The target is a UBA domain-containing protein from Actinomycetota. Its binding site is a largely nonpolar patch of helices and loops, edged by a glutamate and the end of the chain.

The target sequence is: MSTANLQTGPDLELEMVERWRAESLVRAGYDHESAAVLAASHEVDLHLATHLLEAGCSIDLALQILL

Our starting design is a 94-residue minibinder: SKEEFEAFKKLVKELINFKKKQAKKKVSKVKGMDKKLKAAVKKGFKIFDETMKKVNKVKEGEEEKLKEGLKELVEGFAIIVNGIKEFKAEAANN

Predicted starting complex, target first:
Amino acid sequence: MSTANLQTGPDLELEMVERWRAESLVRAGYDHESAAVLAASHEVDLHLATHLLEAGCSIDLALQILL
Amino acid sequence: SKEEFEAFKKLVKELINFKKKQAKKKVSKVKGMDKKLKAAVKKGFKIFDETMKKVNKVKEGEEEKLKEGLKELVEGFAIIVNGIKEFKAEAANN
């Protein structure tokens, strides 16, 4: 067990949420880099991002719409 | 199918509302807007409103009009964002 990390509380929670969001977006079909950018944009609803790919939009167009 | 059309139409309307909210937030953070920026903001929000009106009238079989709505949405948002960037760049030089 290692407790060398200094990050606690809200900062750790934010990173976990962003990681979960990015992983969800990768599962929906976004490449890792695009997913990371979208995940960091907290106002972006993952449902909207996912639905855009399901509707046949390219990743590039989805980023233009959502960012 | 009819279900796919209605889902896509709903998505486009949700995206318009999302970008309107995003734009309002960005505009609210700008202090001391000049006439040029105020005009760009007005033009952008007019595009959002007119796009919503057009999207509401789209019928099954006219899916290309929904795609046109997405392009108009991107354009309307870009007008506002570029206006803000230009305003901030000018303010930084003065």

On the binder's first helix, Phe8, Leu11, Glu14, Leu15 and Phe18 lie across a target surface that includes Leu48, His51, Leu52 and Ala55. Further along, Lys19 and Gln22 supply hydrogen bonds. From the third helix, Leu70 and Val74 meet the target's Ile65.

The structures here are computed, and every statement about binding is a prediction from a modeled interface, with nothing measured. We compare each variant with the working design, meaning the best one so far.

## Glutamate at position 22

We begin with Q22E, and predicted binding is far weaker. The binder's Gln22 rests against the target's Glu43 and hydrogen-bonds to it. Glutamate has nearly the same shape, but it cannot donate that bond and would bring one negative charge up to another. The variant has no reliable modeled pose, so repulsion is our inference.

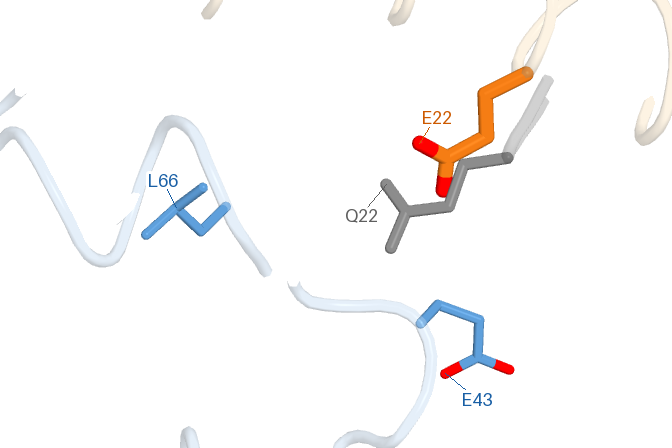
Q22E beside the target's Glu43 and Leu66, with the old side chain in gray, the new one in orange and target residues in blue. Only one of the repeated predictions is pictured each time, with dashes for its possible hydrogen bonds; the discussion ignores those that don't recur across predictions.

## Tyrosine at position 22

Q22Y is predicted to bind more weakly. Tyrosine can donate a hydrogen bond, but its hydroxyl sits at the end of a rigid ring, which may not reach the target's Glu43 the way flexible glutamine does. Again, the binder's placement is uncertain.

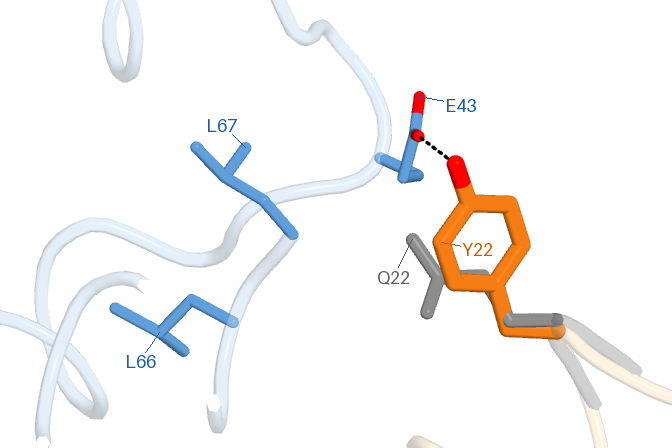
Q22Y with the target's Glu43, Leu66 and Leu67.

## Asparagine at position 70

Over on the third helix, L70N is predicted to destabilize the complex severely. The binder's Leu70 lies against the target's Ile65, one hydrocarbon side chain on another. No dependable pose emerges with asparagine, whose polar amide would plausibly give up water here and find no partner in return.

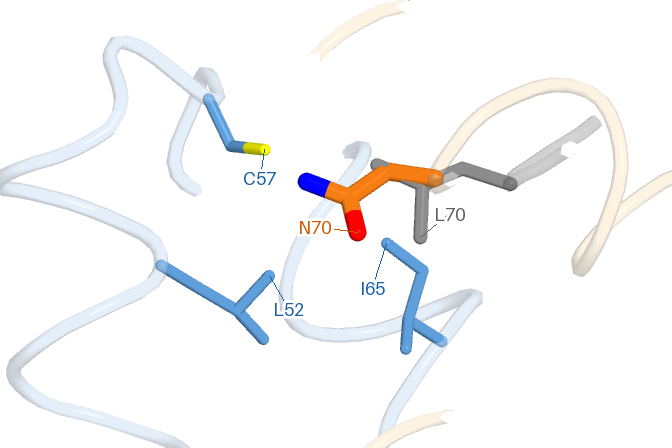
L70N near the target's Leu52, Cys57 and Ile65.

## Asparagine at position 22

With Q22N, predicted binding is weaker. Asparagine keeps glutamine's amide but is one carbon shorter, so it may fall short of the target's Glu43. The modeled arrangement is too uncertain to confirm that, and we stay with the starting design.

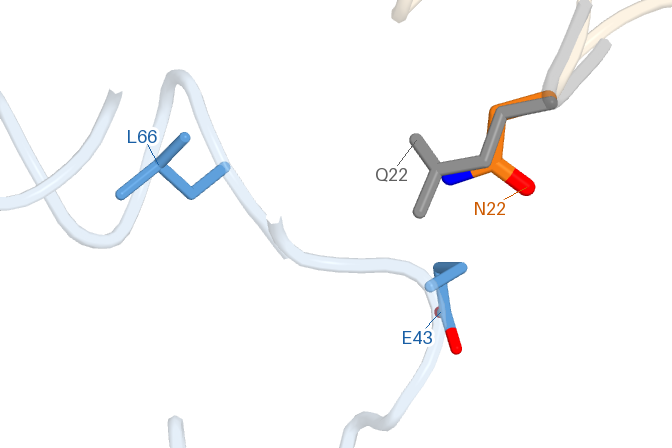
Q22N alongside the target's Glu43 and Leu66.

## Arginine at position 22

Q22R is predicted to bind more tightly. Where glutamine made a hydrogen bond, arginine forms a salt bridge with the target's Glu43. It also hydrogen-bonds to the backbone of the target's Leu66 and Leu67, and leans on Leu67. Elsewhere, the binder's Glu14 loses contact with the target's Leu48.

Length and positive charge together seem to explain the gain, since arginine can span the acidic side chain and the end of the target's chain. This becomes our working design.

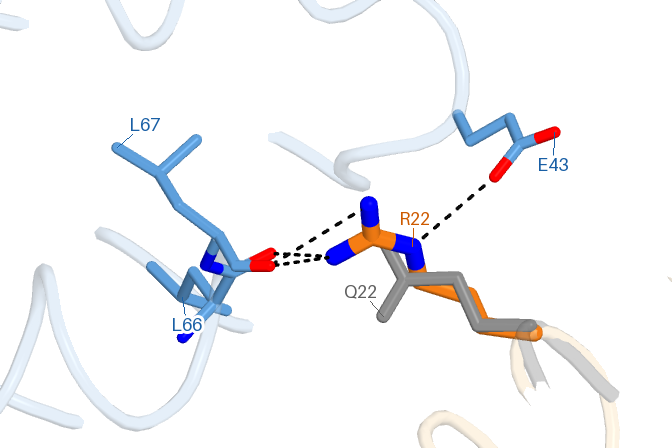
Q22R and the target's Glu43, Leu66 and Leu67.

## Glutamine at position 18

F18Q makes predicted binding much weaker. The binder's Phe18 spreads its ring over the target's Glu43, Val44, Leu48 and Leu66, a mostly greasy surface. Glutamine is narrower and polar, and probably covers it poorly, though we have no trustworthy structure to inspect.

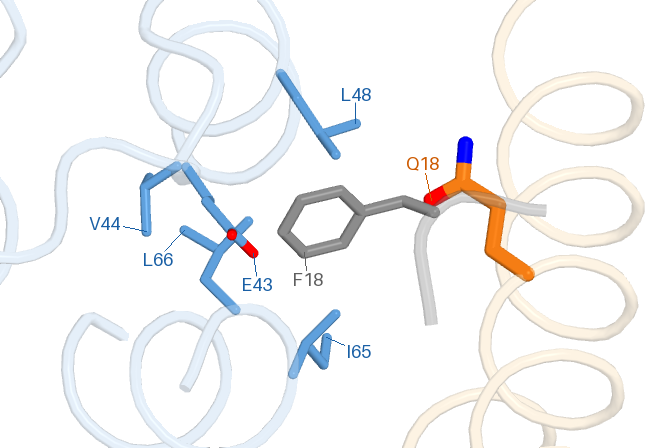
F18Q among the target's Glu43, Val44, Leu48, Ile65 and Leu66.

## Asparagine at position 19

Next door, K19N is predicted to bind far more weakly. The binder's Lys19 lies along the target's Ile65 and hydrogen-bonds to the backbone of Ile65 and Leu67. Carbonyls at the end of a helix make good partners for a positive charge. Asparagine is short and neutral, and likely cannot serve them as well; its pose remains unresolved.

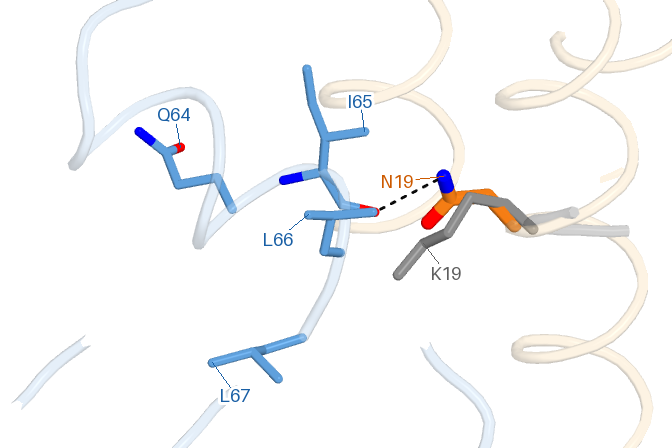
K19N next to the target's Gln64, Ile65, Leu66 and Leu67.

## Arginine at position 18

F18R is predicted to destabilize the complex greatly, and it yields no convincing pose. Arginine might in principle pair with the target's Glu43, but it would also lay a charge where phenylalanine covers Val44, Leu48 and Leu66. Taken with glutamine, this suggests that the position needs a broad nonpolar face.

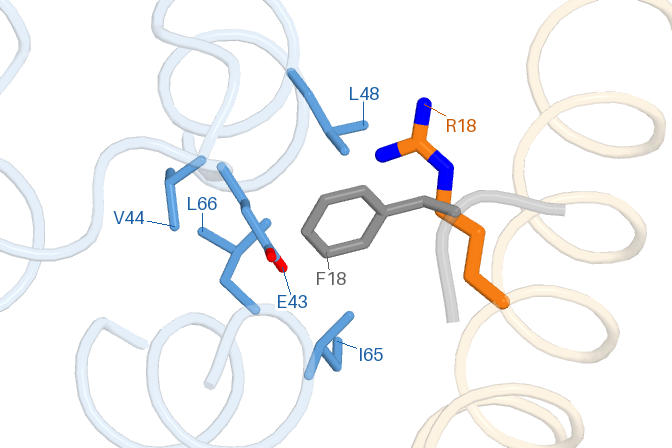
F18R shown with the target's Glu43, Val44, Leu48, Ile65 and Leu66.

## Valine at position 22

For R22V, predicted binding is weaker than in the working design. Valine only grazes the target's Glu43, and arginine's salt bridge and backbone hydrogen bonds are gone. That fits our reading that this position rewards reach and positive charge, so we keep Arg22.

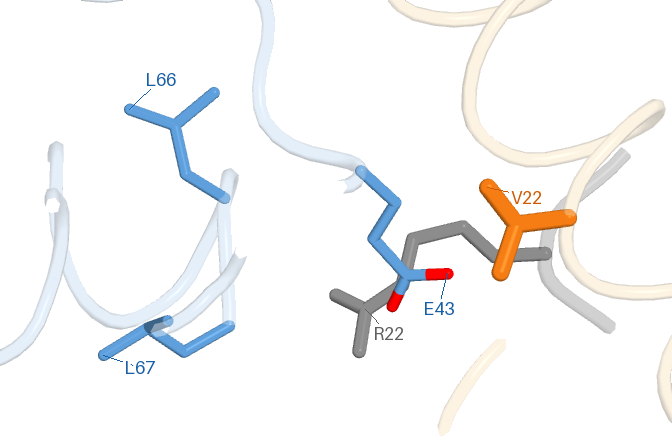
R22V facing the target's Glu43, Leu66 and Leu67.

## Tyrosine at position 11

L11Y is predicted to bind much more weakly. The binder's Leu11 nestles among the target's Leu48, His51 and Leu52. Tyrosine could crowd that spot or bury its hydroxyl without a partner. With the binder's placement in doubt, we cannot tell which.

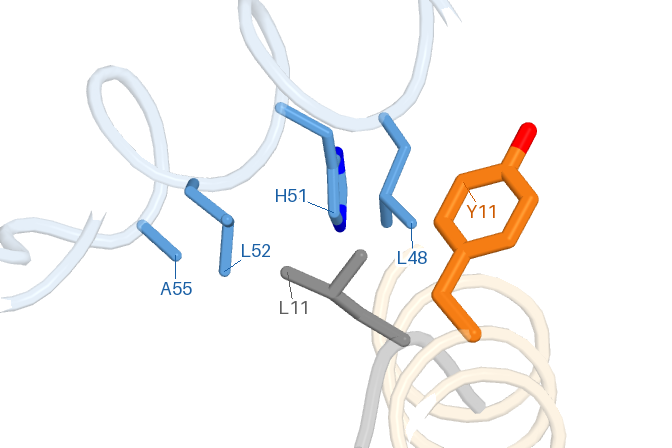
L11Y against the target's Leu48, His51, Leu52 and Ala55.

## Isoleucine at position 70

With L70I, predicted binding falls sharply. Isoleucine matches leucine in size and greasiness, but it branches closer to the backbone. That could spoil the fit against the target's Ile65 or within the binder itself. There is no secure pose, and the original contact alone does not explain so large an effect.

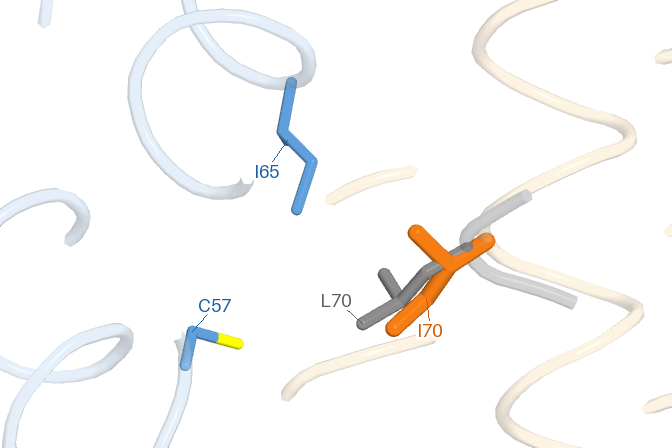
L70I near the target's Cys57 and Ile65.

## Tyrosine at position 70

L70Y is also predicted to bind more weakly, though the loss is smaller than with asparagine or isoleucine. Its pose is likewise uncertain. The ring may preserve some nonpolar contact with the target's Ile65, but the three substitutions together suggest that leucine's particular shape matters.

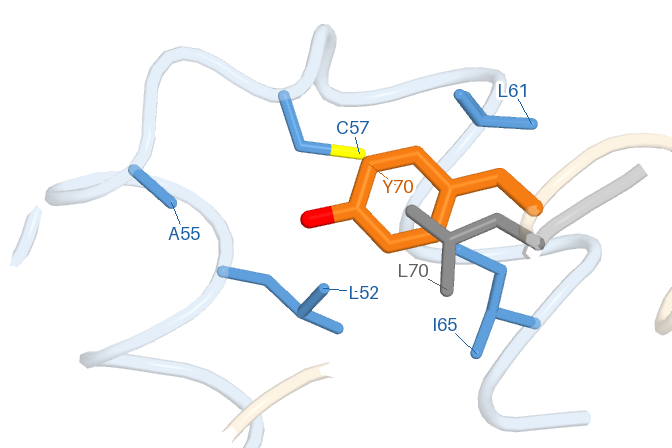
L70Y with the target's Leu52, Ala55, Cys57, Leu61 and Ile65.

## Phenylalanine at position 74

V74F is predicted to destabilize the complex substantially. In the working design, the binder's Val74 sits against the target's Gln64 and Ile65. Phenylalanine is much larger, and no clear arrangement is found for the variant. Perhaps the ring holds the third helix away from the target.

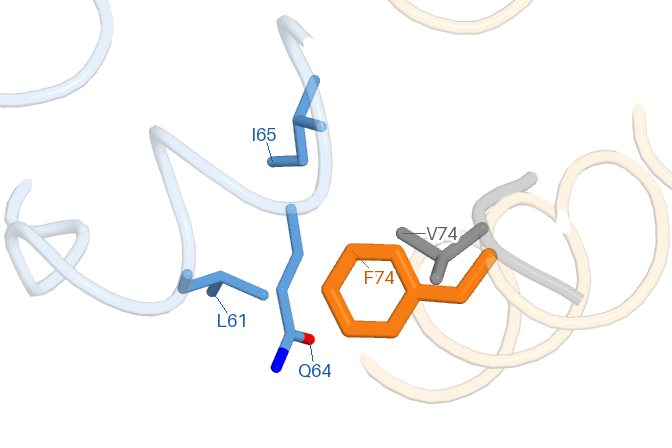
V74F beside the target's Leu61, Gln64 and Ile65.

## Alanine at position 15

With L15A, predicted binding is stronger. The binder's Leu15 contacts the target's Leu48, Leu52 and Ile65, whereas alanine merely brushes Leu48 and Ile65. Meanwhile, the binder's Lys19 gains a hydrogen bond to the backbone of the target's Gln64, and Arg22 loses its bond to the backbone of Leu66.

The contacts alone do not account for the gain. One possibility is that a smaller nonpolar side chain lets the helix settle more comfortably. We carry Ala15 forward with Arg22.

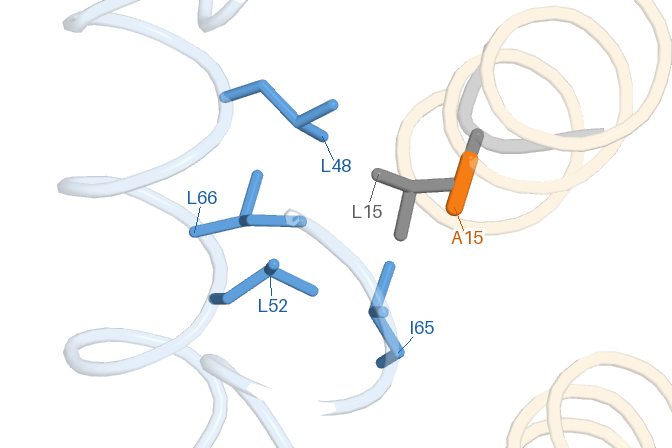
L15A among the target's Leu48, Leu52, Ile65 and Leu66.

## Aspartate at position 15

A15D is predicted to bind far more weakly, with no well-defined pose. Alanine's methyl group lies near the target's Leu48 and Ile65, and aspartate would put a negative charge in those oily surroundings. The position apparently needs to stay nonpolar as well as small.

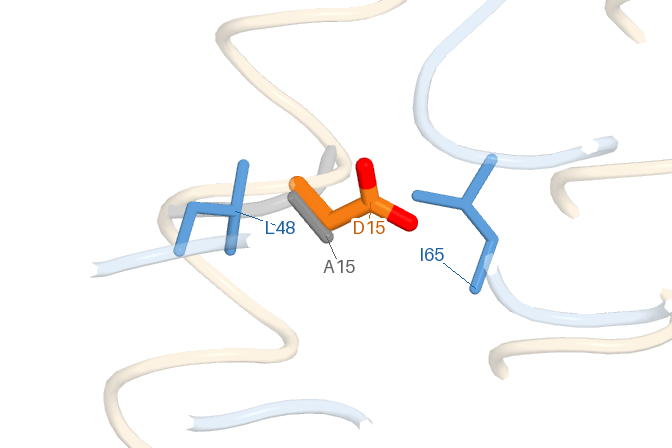
A15D, laid onto the earlier design's pose, with the target's Leu48 and Ile65.

## Tryptophan at position 67

K67W is predicted to stabilize the complex. The binder's Lys67, on the third helix, has no consistent contact with the target. Tryptophan reaches the target's Ala55, Gly56, Cys57 and Leu61, while the binder's Phe18 slips away from Glu43.

The small residues of this patch leave room for a broad ring, and covering that extra surface probably supplies the gain. Trp67 joins the working design.

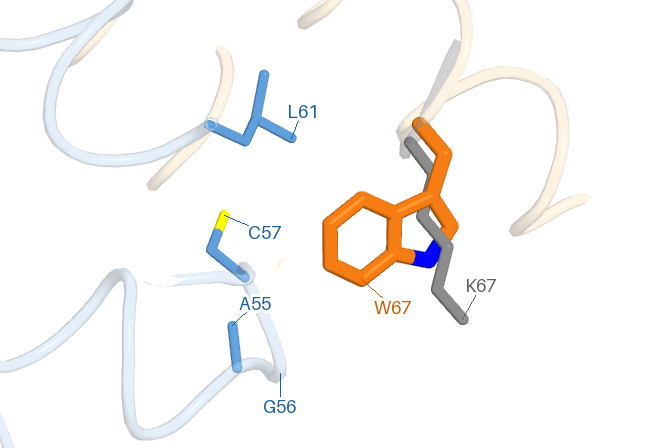
K67W by the target's Ala55, Gly56, Cys57 and Leu61.

## Aspartate at position 67

Predicted binding is weaker with W67D. Like the original lysine, aspartate makes no lasting contact, so the ring's hold on the target's Ala55, Gly56, Cys57 and Leu61 disappears. The binder's Leu73 now meets the target's Ile65, but evidently this does not compensate. Neither charged residue engages this patch, and we retain tryptophan.

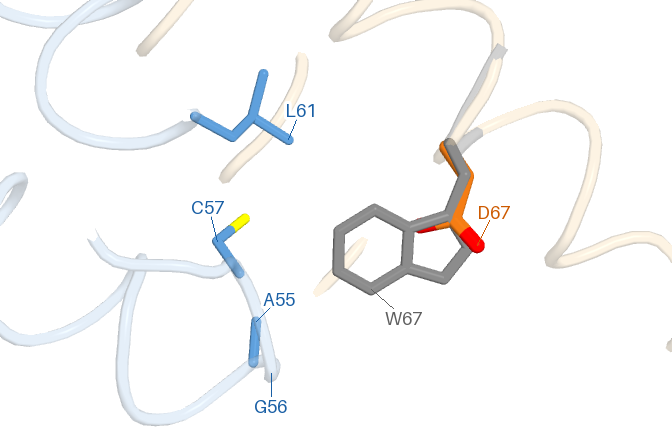
W67D with the target's Ala55, Gly56, Cys57 and Leu61.

## Phenylalanine at position 74, in a new context

We revisit V74F with Ala15 and Trp67 in place, and predicted binding is again much weaker. The binder's Val74 now contacts only the target's Gln64, yet the larger ring still gives no credible pose. Seeing this in two backgrounds supports the idea that space here is limited.

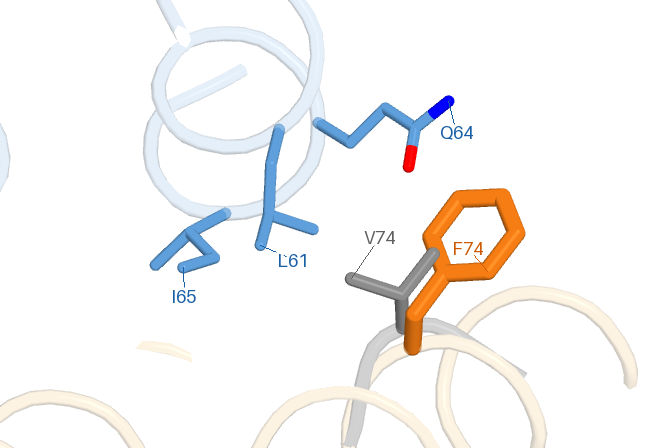
V74F near the target's Leu61, Gln64 and Ile65.

## Tyrosine at position 8

F8Y is predicted to bind more weakly. Both rings rest on the target's Ala55, but in the variant the binder's Trp67 loses contact with the target's Leu61. The added hydroxyl gains no hydrogen bond to the target and may disturb the neighboring packing. Phe8 stays.

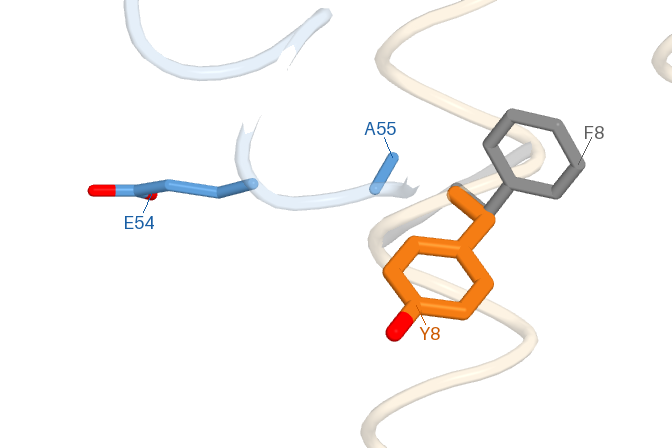
F8Y beside the target's Glu54 and Ala55.

## What this target wants

The best design overall carries L15A/Q22R/K67W. It is predicted to bind far more tightly than the starting design, and its interface is modeled with confidence.

Its sequence is: SKEEFEAFKKLVKEAINFKKKRAKKKVSKVKGMDKKLKAAVKKGFKIFDETMKKVNKVKEGEEEKLWEGLKELVEGFAIIVNGIKEFKAEAANN

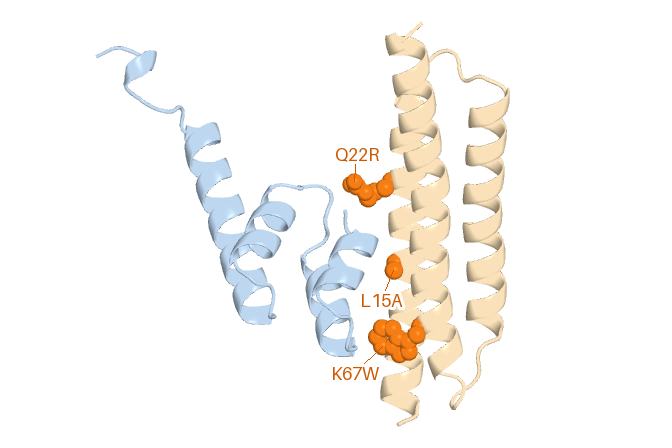
The whole final complex, with the target in pale blue, the binder in pale orange and the side chains that differ from the start as orange spheres.

Across the nonpolar patch, the predictions favor hydrophobic side chains of the appropriate size. On the first helix, that means Phe8 on the target's Ala55, Leu11 on His51 and Leu52, and Phe18 over Val44, Leu48 and Leu66, with a small alanine at position 15. On the third helix, it means a broad Trp67 over the target's Ala55, Gly56, Cys57 and Leu61, Leu70 on Ile65, and a compact Val74 against Gln64.

At the edge, they favor long, positively charged side chains. The binder's Lys19 hydrogen-bonds to the backbone of the target's Gln64, Ile65 and Leu67, while Arg22 links Glu43 to the backbone of Leu67. The binder's Lys25 also forms a salt bridge with Glu43 in this design, though no variant tests its contribution.

They argue against an acid facing the target's Glu43, short side chains at binder positions 19 and 22, and polar or charged replacements at 15, 18, 67 and 70. They also disfavor tyrosine at 8, 11, 22 and 70, phenylalanine at 74, and even isoleucine at 70. Added bulk is predicted to pay off where it reaches uncovered surface, while the positions already in nonpolar contact favor the same size or, at 15, something smaller.